# Side-chain substitutions in a minibinder against archaeal Gar1

Target sequence: MQRLGRISNISPSGNAIVKAENPPKIGSEVVDENLVVIGKVFDIIGPVSAPYAVIKPTVKEPAKMVNKPVYLLLPKTKRSRRDNE

Starting binder sequence: PSDLEQLEELRRYLRALRARYLVAKRAGDDERIRELREELKETLRSSESRMWRKMYRDFFDEGWWGPLSPDLFDAMFLWVEEQIRRAREALARQ

The target is archaeal Gar1, a protein of the H/ACA RNA-protein complex, and the binder is a 94-residue minibinder. Every structure and binding outcome described here is computed, and none is measured.

The site on Gar1 combines strand residues, including S8, N9, S11, N15, I17, K19, I45, Y52 and V54, with loops at P12–S13 and G46–V48. In the starting design, binder helix 4 supplies most of the contacts, through P70, D71, D74, A75, L78 and W79. From helix 3, D58 and F59 reach the target around P47. Each trial modifies the best design so far, called the incumbent, and is compared with it.

## L78→Y/E82→K

In terms of predicted binding, L78→Y/E82→K is a step backward from the incumbent, here the starting design. Binder L78 lies against target S8, I17 and Y52, while E82 just brushes target K19. The variant cannot be placed reliably, so its contacts are unknown. Tyrosine may crowd the leucine's space, and lysine may repel K19, but the trial does not separate these effects. Neither substitution is kept.

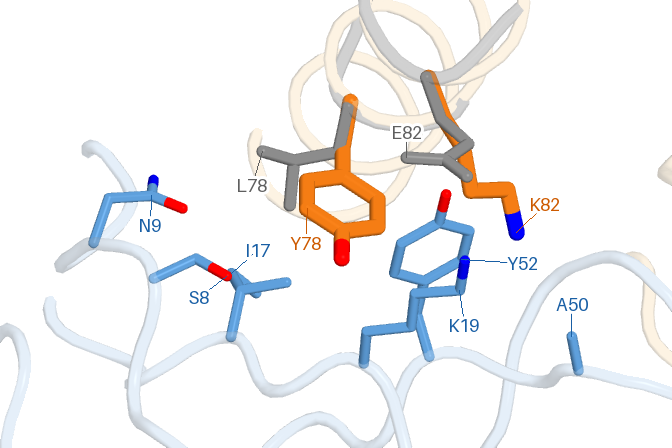
L78→Y/E82→K laid onto the earlier design's pose, with old side chains in gray, new ones in orange and target residues, including S8, I17, K19 and Y52, in blue. Dashes in these pictures mark polar contacts in a single prediction; a bond that most other predictions lack is treated as absent in the text.

## W79→I

With W79→I, the binder is predicted to hold the target less tightly. Binder W79 rests against target Y52 and shares a backbone hydrogen bond with it, whereas the isoleucine variant has no dependable binding geometry. A smaller, branched side chain probably cannot replace the broad surface that the indole offers the tyrosine ring. W79 stays.

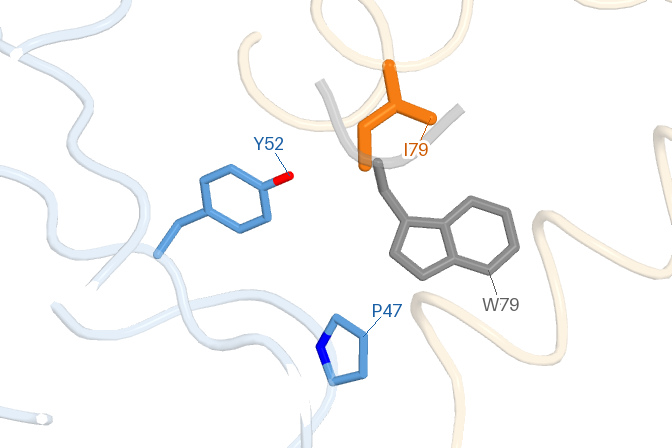
W79→I beside target P47 and Y52.

## P70→D

The P70→D mutant is expected to bind the target far more avidly than the incumbent. Proline at this helix 4 position sits against target P12 and S13. Aspartate preserves that packing and adds hydrogen bonds to both the backbone and the side chain of S13. The likely benefit is that a carboxylate can accept hydrogen bonds from this loop, which the proline ring cannot do. The variant becomes the incumbent.

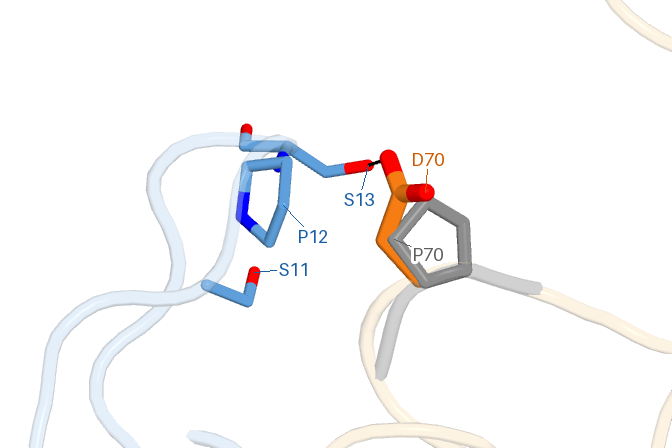
P70→D with target S11, P12 and S13.

## L78→I

For modelled binding, L78→I is a large step backward. Isoleucine touches the same target residues as leucine, S8, I17 and Y52, but the interface changes elsewhere. Binder A75 loses target I45, W79 loses target P47, and E82 loses the salt bridge it makes with target K19 in the incumbent. Meanwhile, binder E62 gains a hydrogen bond to the backbone of target V48, and binder W64 gains packing against V48. Branching nearer the backbone may shift how the whole helix sits. L78 is retained.

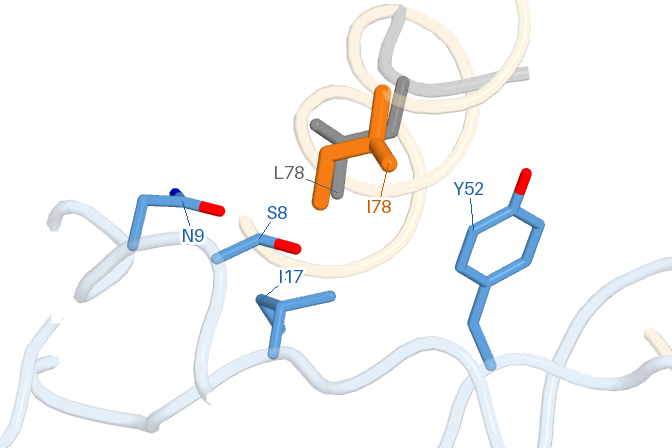
L78→I among target S8, N9, I17 and Y52.

## D58→V/D71→L

With D58→V/D71→L, the binder appears in the prediction to bind much less tightly. In the incumbent, D58 leans on target P47, while D71 hydrogen-bonds to target S11 and N15 and lies against N15, I17 and V54. No trustworthy placement emerges for the variant. Leucine cannot make those side-chain hydrogen bonds, a plausible cost, although the valine may also contribute. The pair is discarded.

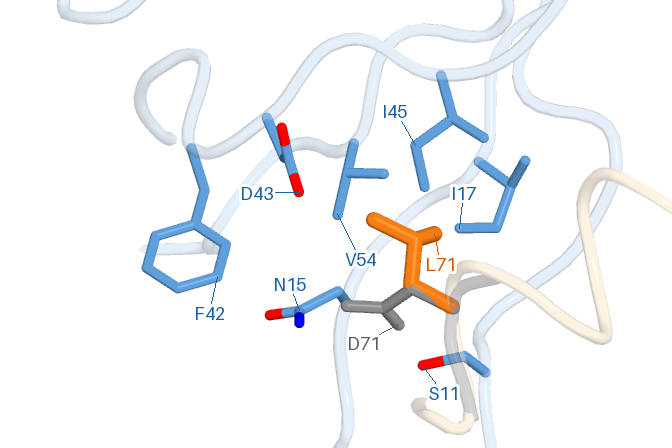
D71→L laid onto the earlier design's pose, near target S11, N15, I17 and V54.

## F59→Y

The F59→Y mutant is predicted to bind far less avidly than the incumbent, in which F59 of helix 3 presses against target I45 and G46. With tyrosine, the binder's position becomes uncertain. The only addition is a hydroxyl, which suggests that the ring's surroundings lack either the room or a partner for a polar tip. Phenylalanine stays.

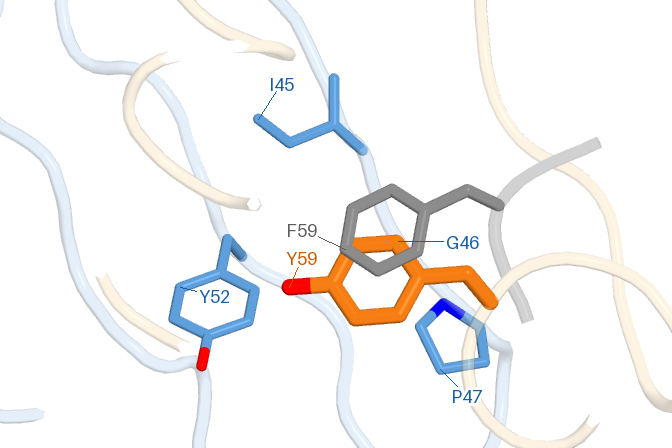
F59→Y next to target I45, G46, P47 and Y52.

## D58→Q/D74→H

In terms of computed binding, D58→Q/D74→H is a major setback. Binder D58 contacts target P47, and D74 hydrogen-bonds to target N9 while resting on S11. The variant's contacts cannot be assigned with confidence. Both substitutions remove a negative charge and add bulk, and either could be responsible. The incumbent is unchanged.

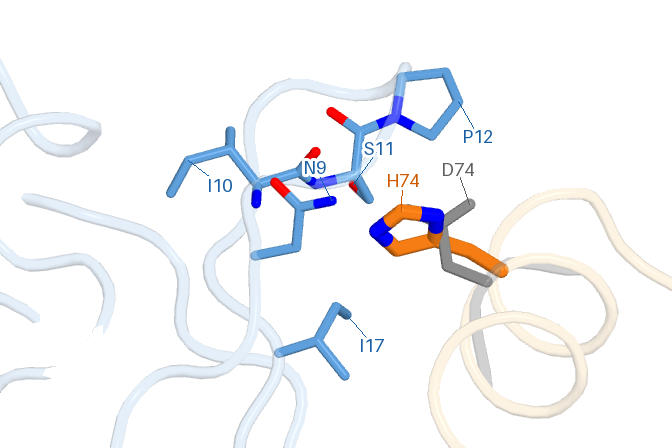
D74→H with target N9, S11, P12 and I17.

## L78→E

With L78→E, the modelled binder holds the target far less tightly. Glutamate still meets target S8 and Y52 and even forms a hydrogen bond to S8, but the contact with target I17 disappears. The new bond apparently does not repay lost hydrophobic packing and a charge beside a nonpolar surface. Together with the isoleucine result, this suggests that both the shape and the nonpolar character of leucine matter. L78 remains.

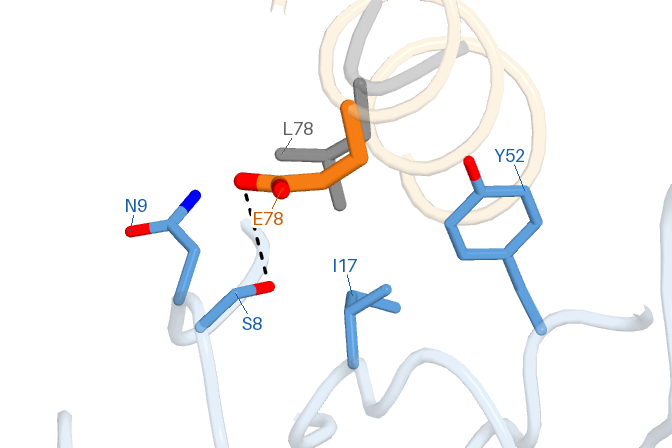
L78→E facing target S8, N9, I17 and Y52.

## D74→N

The D74→N mutant is expected to bind less avidly than the incumbent. Asparagine keeps the hydrogen bond to target N9, but its packing moves from target S11 to I17. Nearby, binder D70 loses its bond to the backbone of target S13, and binder D71 loses contact with I17. The carboxylate may help hold this row of polar contacts in register in a way the neutral amide does not. The substitution is dropped.

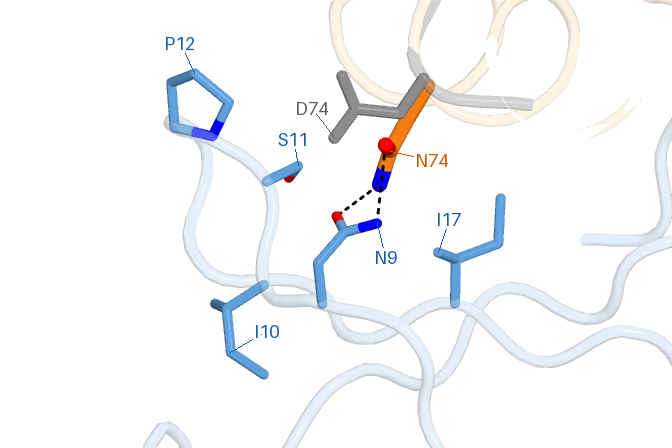
D74→N alongside target N9, S11 and I17.

## D71→V

For predicted binding, D71→V is a large step backward. The aspartate's hydrogen bonds to target S11 and N15 are unavailable to valine, and the variant finds no well-defined position on Gar1. Although target I17 and V54 are close, a hydrophobic side chain seems a poor exchange for those polar links. This time the loss can be assigned to position 71 alone, and D71 stays.

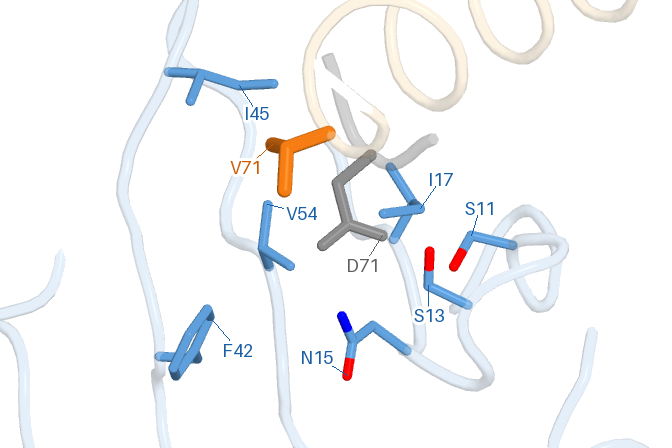
D71→V amid target S11, N15, I17 and V54.

## F59→S

With F59→S, the binder is computed to bind much less tightly. Phenylalanine covers target I45 and G46, whereas serine makes no lasting contact with Gar1. Serine is probably too short and polar to fill that space. Since tyrosine also fares badly, the position seems to call for a closely fitting nonpolar side chain. F59 is kept.

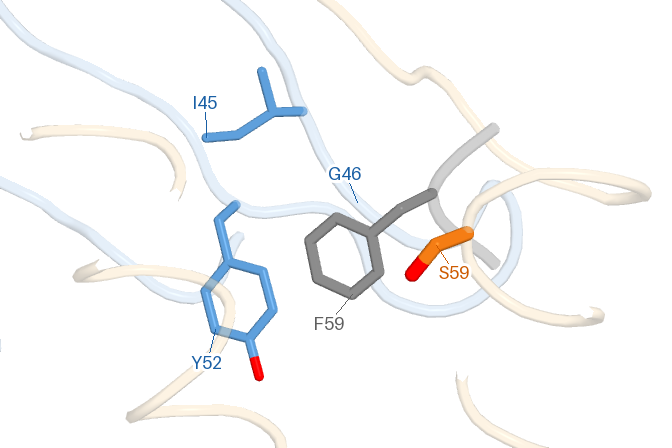
F59→S opposite target I45, G46 and Y52.

## D58→W

The D58→W mutant is predicted to bind far less avidly than the incumbent. Aspartate sits against target P47, but the tryptophan variant yields no reliable complex. Aromatic rings often stack well on proline, yet here the indole may be too large, or the lost charge may matter. The contacts do not settle which. D58 remains.

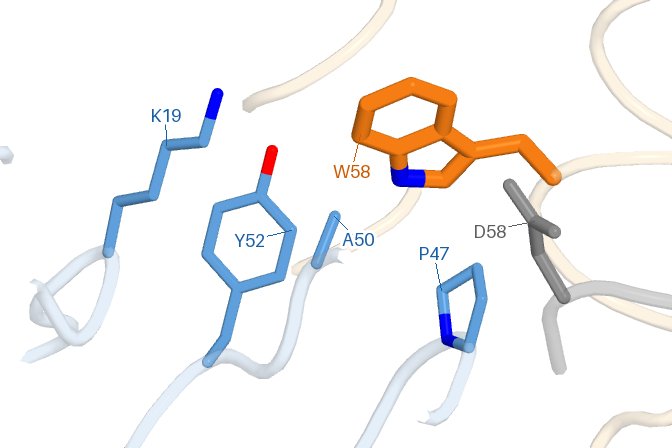
D58→W with target K19, P47, A50 and Y52.

## L72→V

In terms of modelled binding, L72→V is an improvement over the incumbent. Leucine at this helix 4 position only grazes target I45, while valine packs against it. Because the shorter side chain makes the fuller contact, the gain probably comes from fit, with the compact valine letting the two nonpolar surfaces meet more closely. V72 joins D70 in the new incumbent.

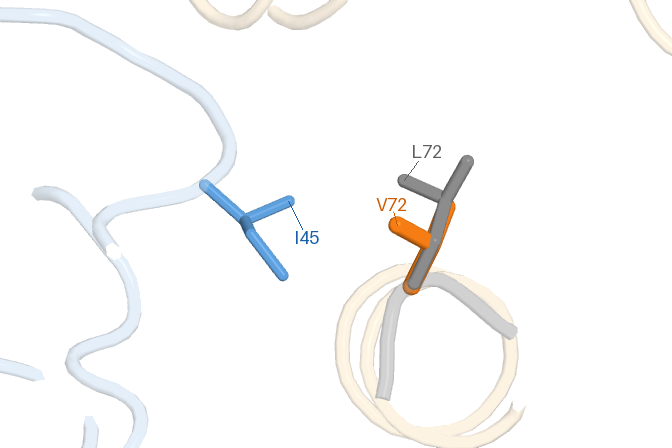
L72→V beside target I45.

## D71→S/A75→L

With D71→S/A75→L, the binder is expected to bind far less tightly. Binder D71 bonds to target S11 and N15, and the small A75 tucks against target I45 and Y52. The variant's placement is too uncertain to read contacts from. Serine may fall short of the aspartate's partners, and leucine may overfill the alanine's space, but neither substitution is tested alone. Both are set aside.

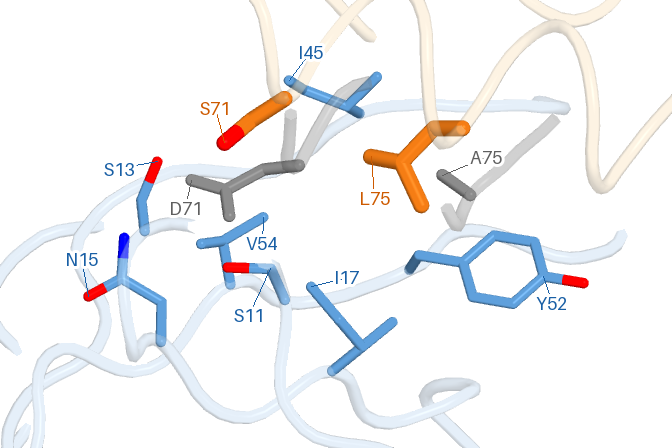
D71→S/A75→L with target S11, N15, I17, I45 and Y52.

## D74→A

The D74→A mutant should, by prediction, bind less avidly than the incumbent. Alanine touches target S11 and I17 but gives up the hydrogen bond to target N9. Asparagine keeps that bond and also loses ground, so the bond alone is unlikely to be the whole explanation. Every replacement tried here removes the negative charge, which points to the carboxylate itself. D74 stays.

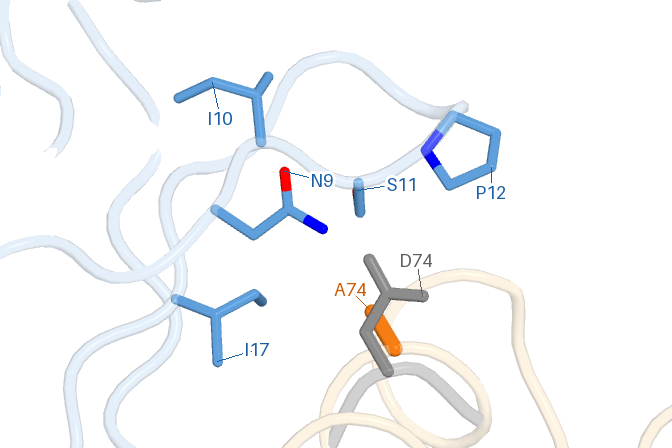
D74→A near target N9, S11 and I17.

## R86→E

For computed binding, R86→E is neither a clear gain nor a clear loss. Binder R86, on helix 4, places a positive charge near target K19. Glutamate removes that pairing of like charges but forms no persistent contact of its own. The repulsion may be weak to begin with, as is common between flexible side chains in water. The incumbent keeps R86.

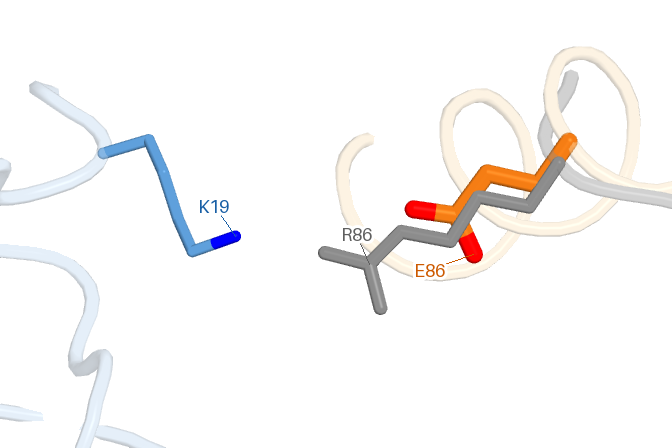
R86→E and target K19.

## W64→R/W65→A

With W64→R/W65→A, the binder is predicted to hold the target more tightly. In this binder loop, W64 only skims target I44, I45 and G46, and W65 has no consistent contact. After the change, R64 makes a backbone-to-backbone hydrogen bond with G46, and A65 lightly touches I45. As the bond uses main-chain atoms, the gain may reflect a better-seated loop more than the arginine's charge. Neither substitution can be credited alone, and both enter the incumbent alongside D70 and V72.

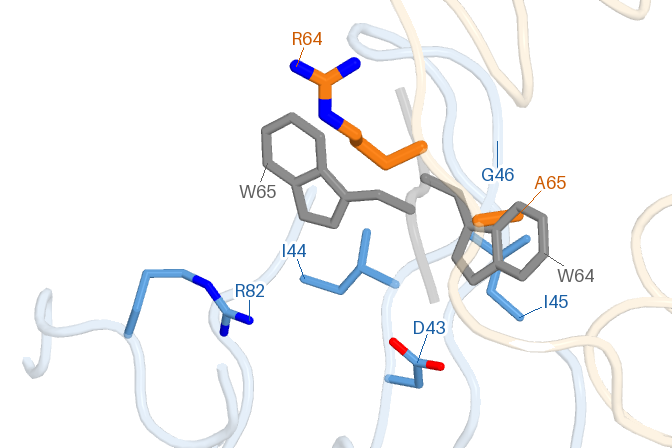
W64→R/W65→A by target D43, I44, I45 and G46.

## E62→M

The E62→M mutant is expected to bind about as avidly as the incumbent. Glutamate and methionine at this binder loop position both make only glancing contact with target V48. The side chain seems too peripheral for the switch from charged to nonpolar to register. E62 is retained.

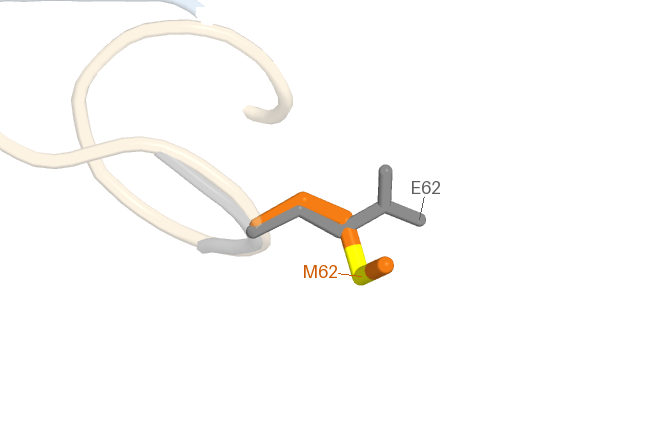
E62→M, with no target residue close enough to be drawn.

## E82→D

In terms of predicted binding, E82→D is roughly level with the incumbent. Both acids form a salt bridge from helix 4 to target K19, presumably because the flexible lysine accommodates the shorter side chain. The substitution is not carried forward.

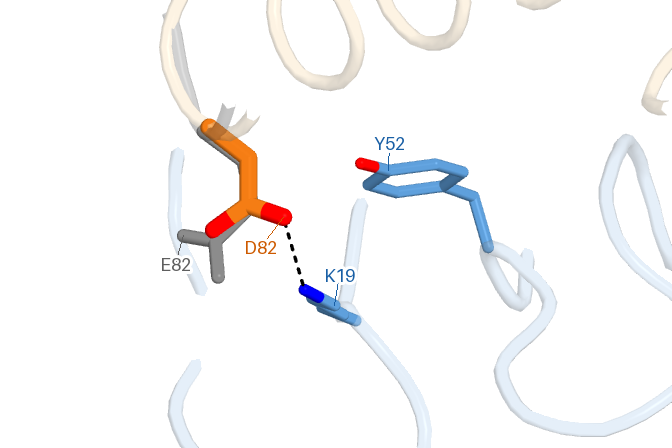
E82→D with target K19 and Y52.

## The best design and what Gar1 favors

The best design carries W64→R/W65→A/P70→D/L72→V. It is predicted to bind far better than the starting design, and its interface is modelled with confidence.

Final binder sequence: PSDLEQLEELRRYLRALRARYLVAKRAGDDERIRELREELKETLRSSESRMWRKMYRDFFDEGRAGPLSDDVFDAMFLWVEEQIRRAREALARQ

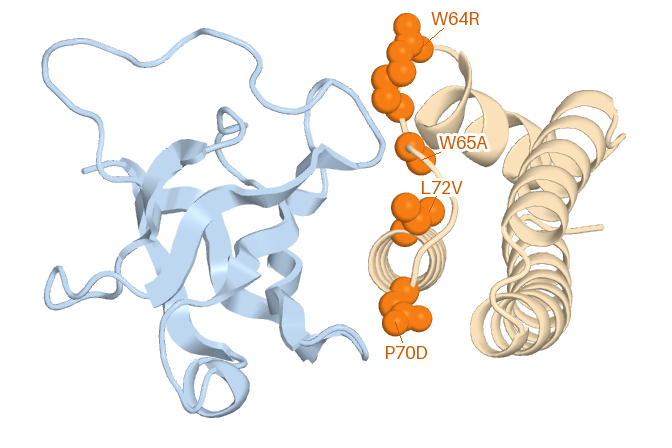
The whole final complex, with the target in pale blue, the binder in pale orange and the side chains that differ from the start as orange spheres.

The predictions favor a row of aspartates on binder helix 4: D70 for target S13, D71 for target S11 and N15, and D74 for target N9. Beside this polar row they favor closely fitted nonpolar side chains, with a compact V72 on target I45, leucine at 78 against target S8, I17 and Y52, and the broad ring of W79 on target P47 and Y52. Binder A75, against target I45 and Y52, probably needs to stay small, though the evidence comes from a paired substitution.

Around target I45, G46 and P47, the models prefer the binder to keep D58 and F59 and to present a loop whose backbone can bond to G46, as the R64/A65 pair does. Either acid at binder position 82 pairs with target K19, while the substitutions tried at 62 and 86 make little difference.

The predictions argue against neutralizing the aspartate row, placing a bulky ring at 58, introducing a hydroxyl at 59 or a charge at 78, and shrinking W79. Even conservative exchanges such as F59→Y and L78→I carry large computed penalties, so the packed positions appear to need the particular shape of a side chain as well as its chemical class.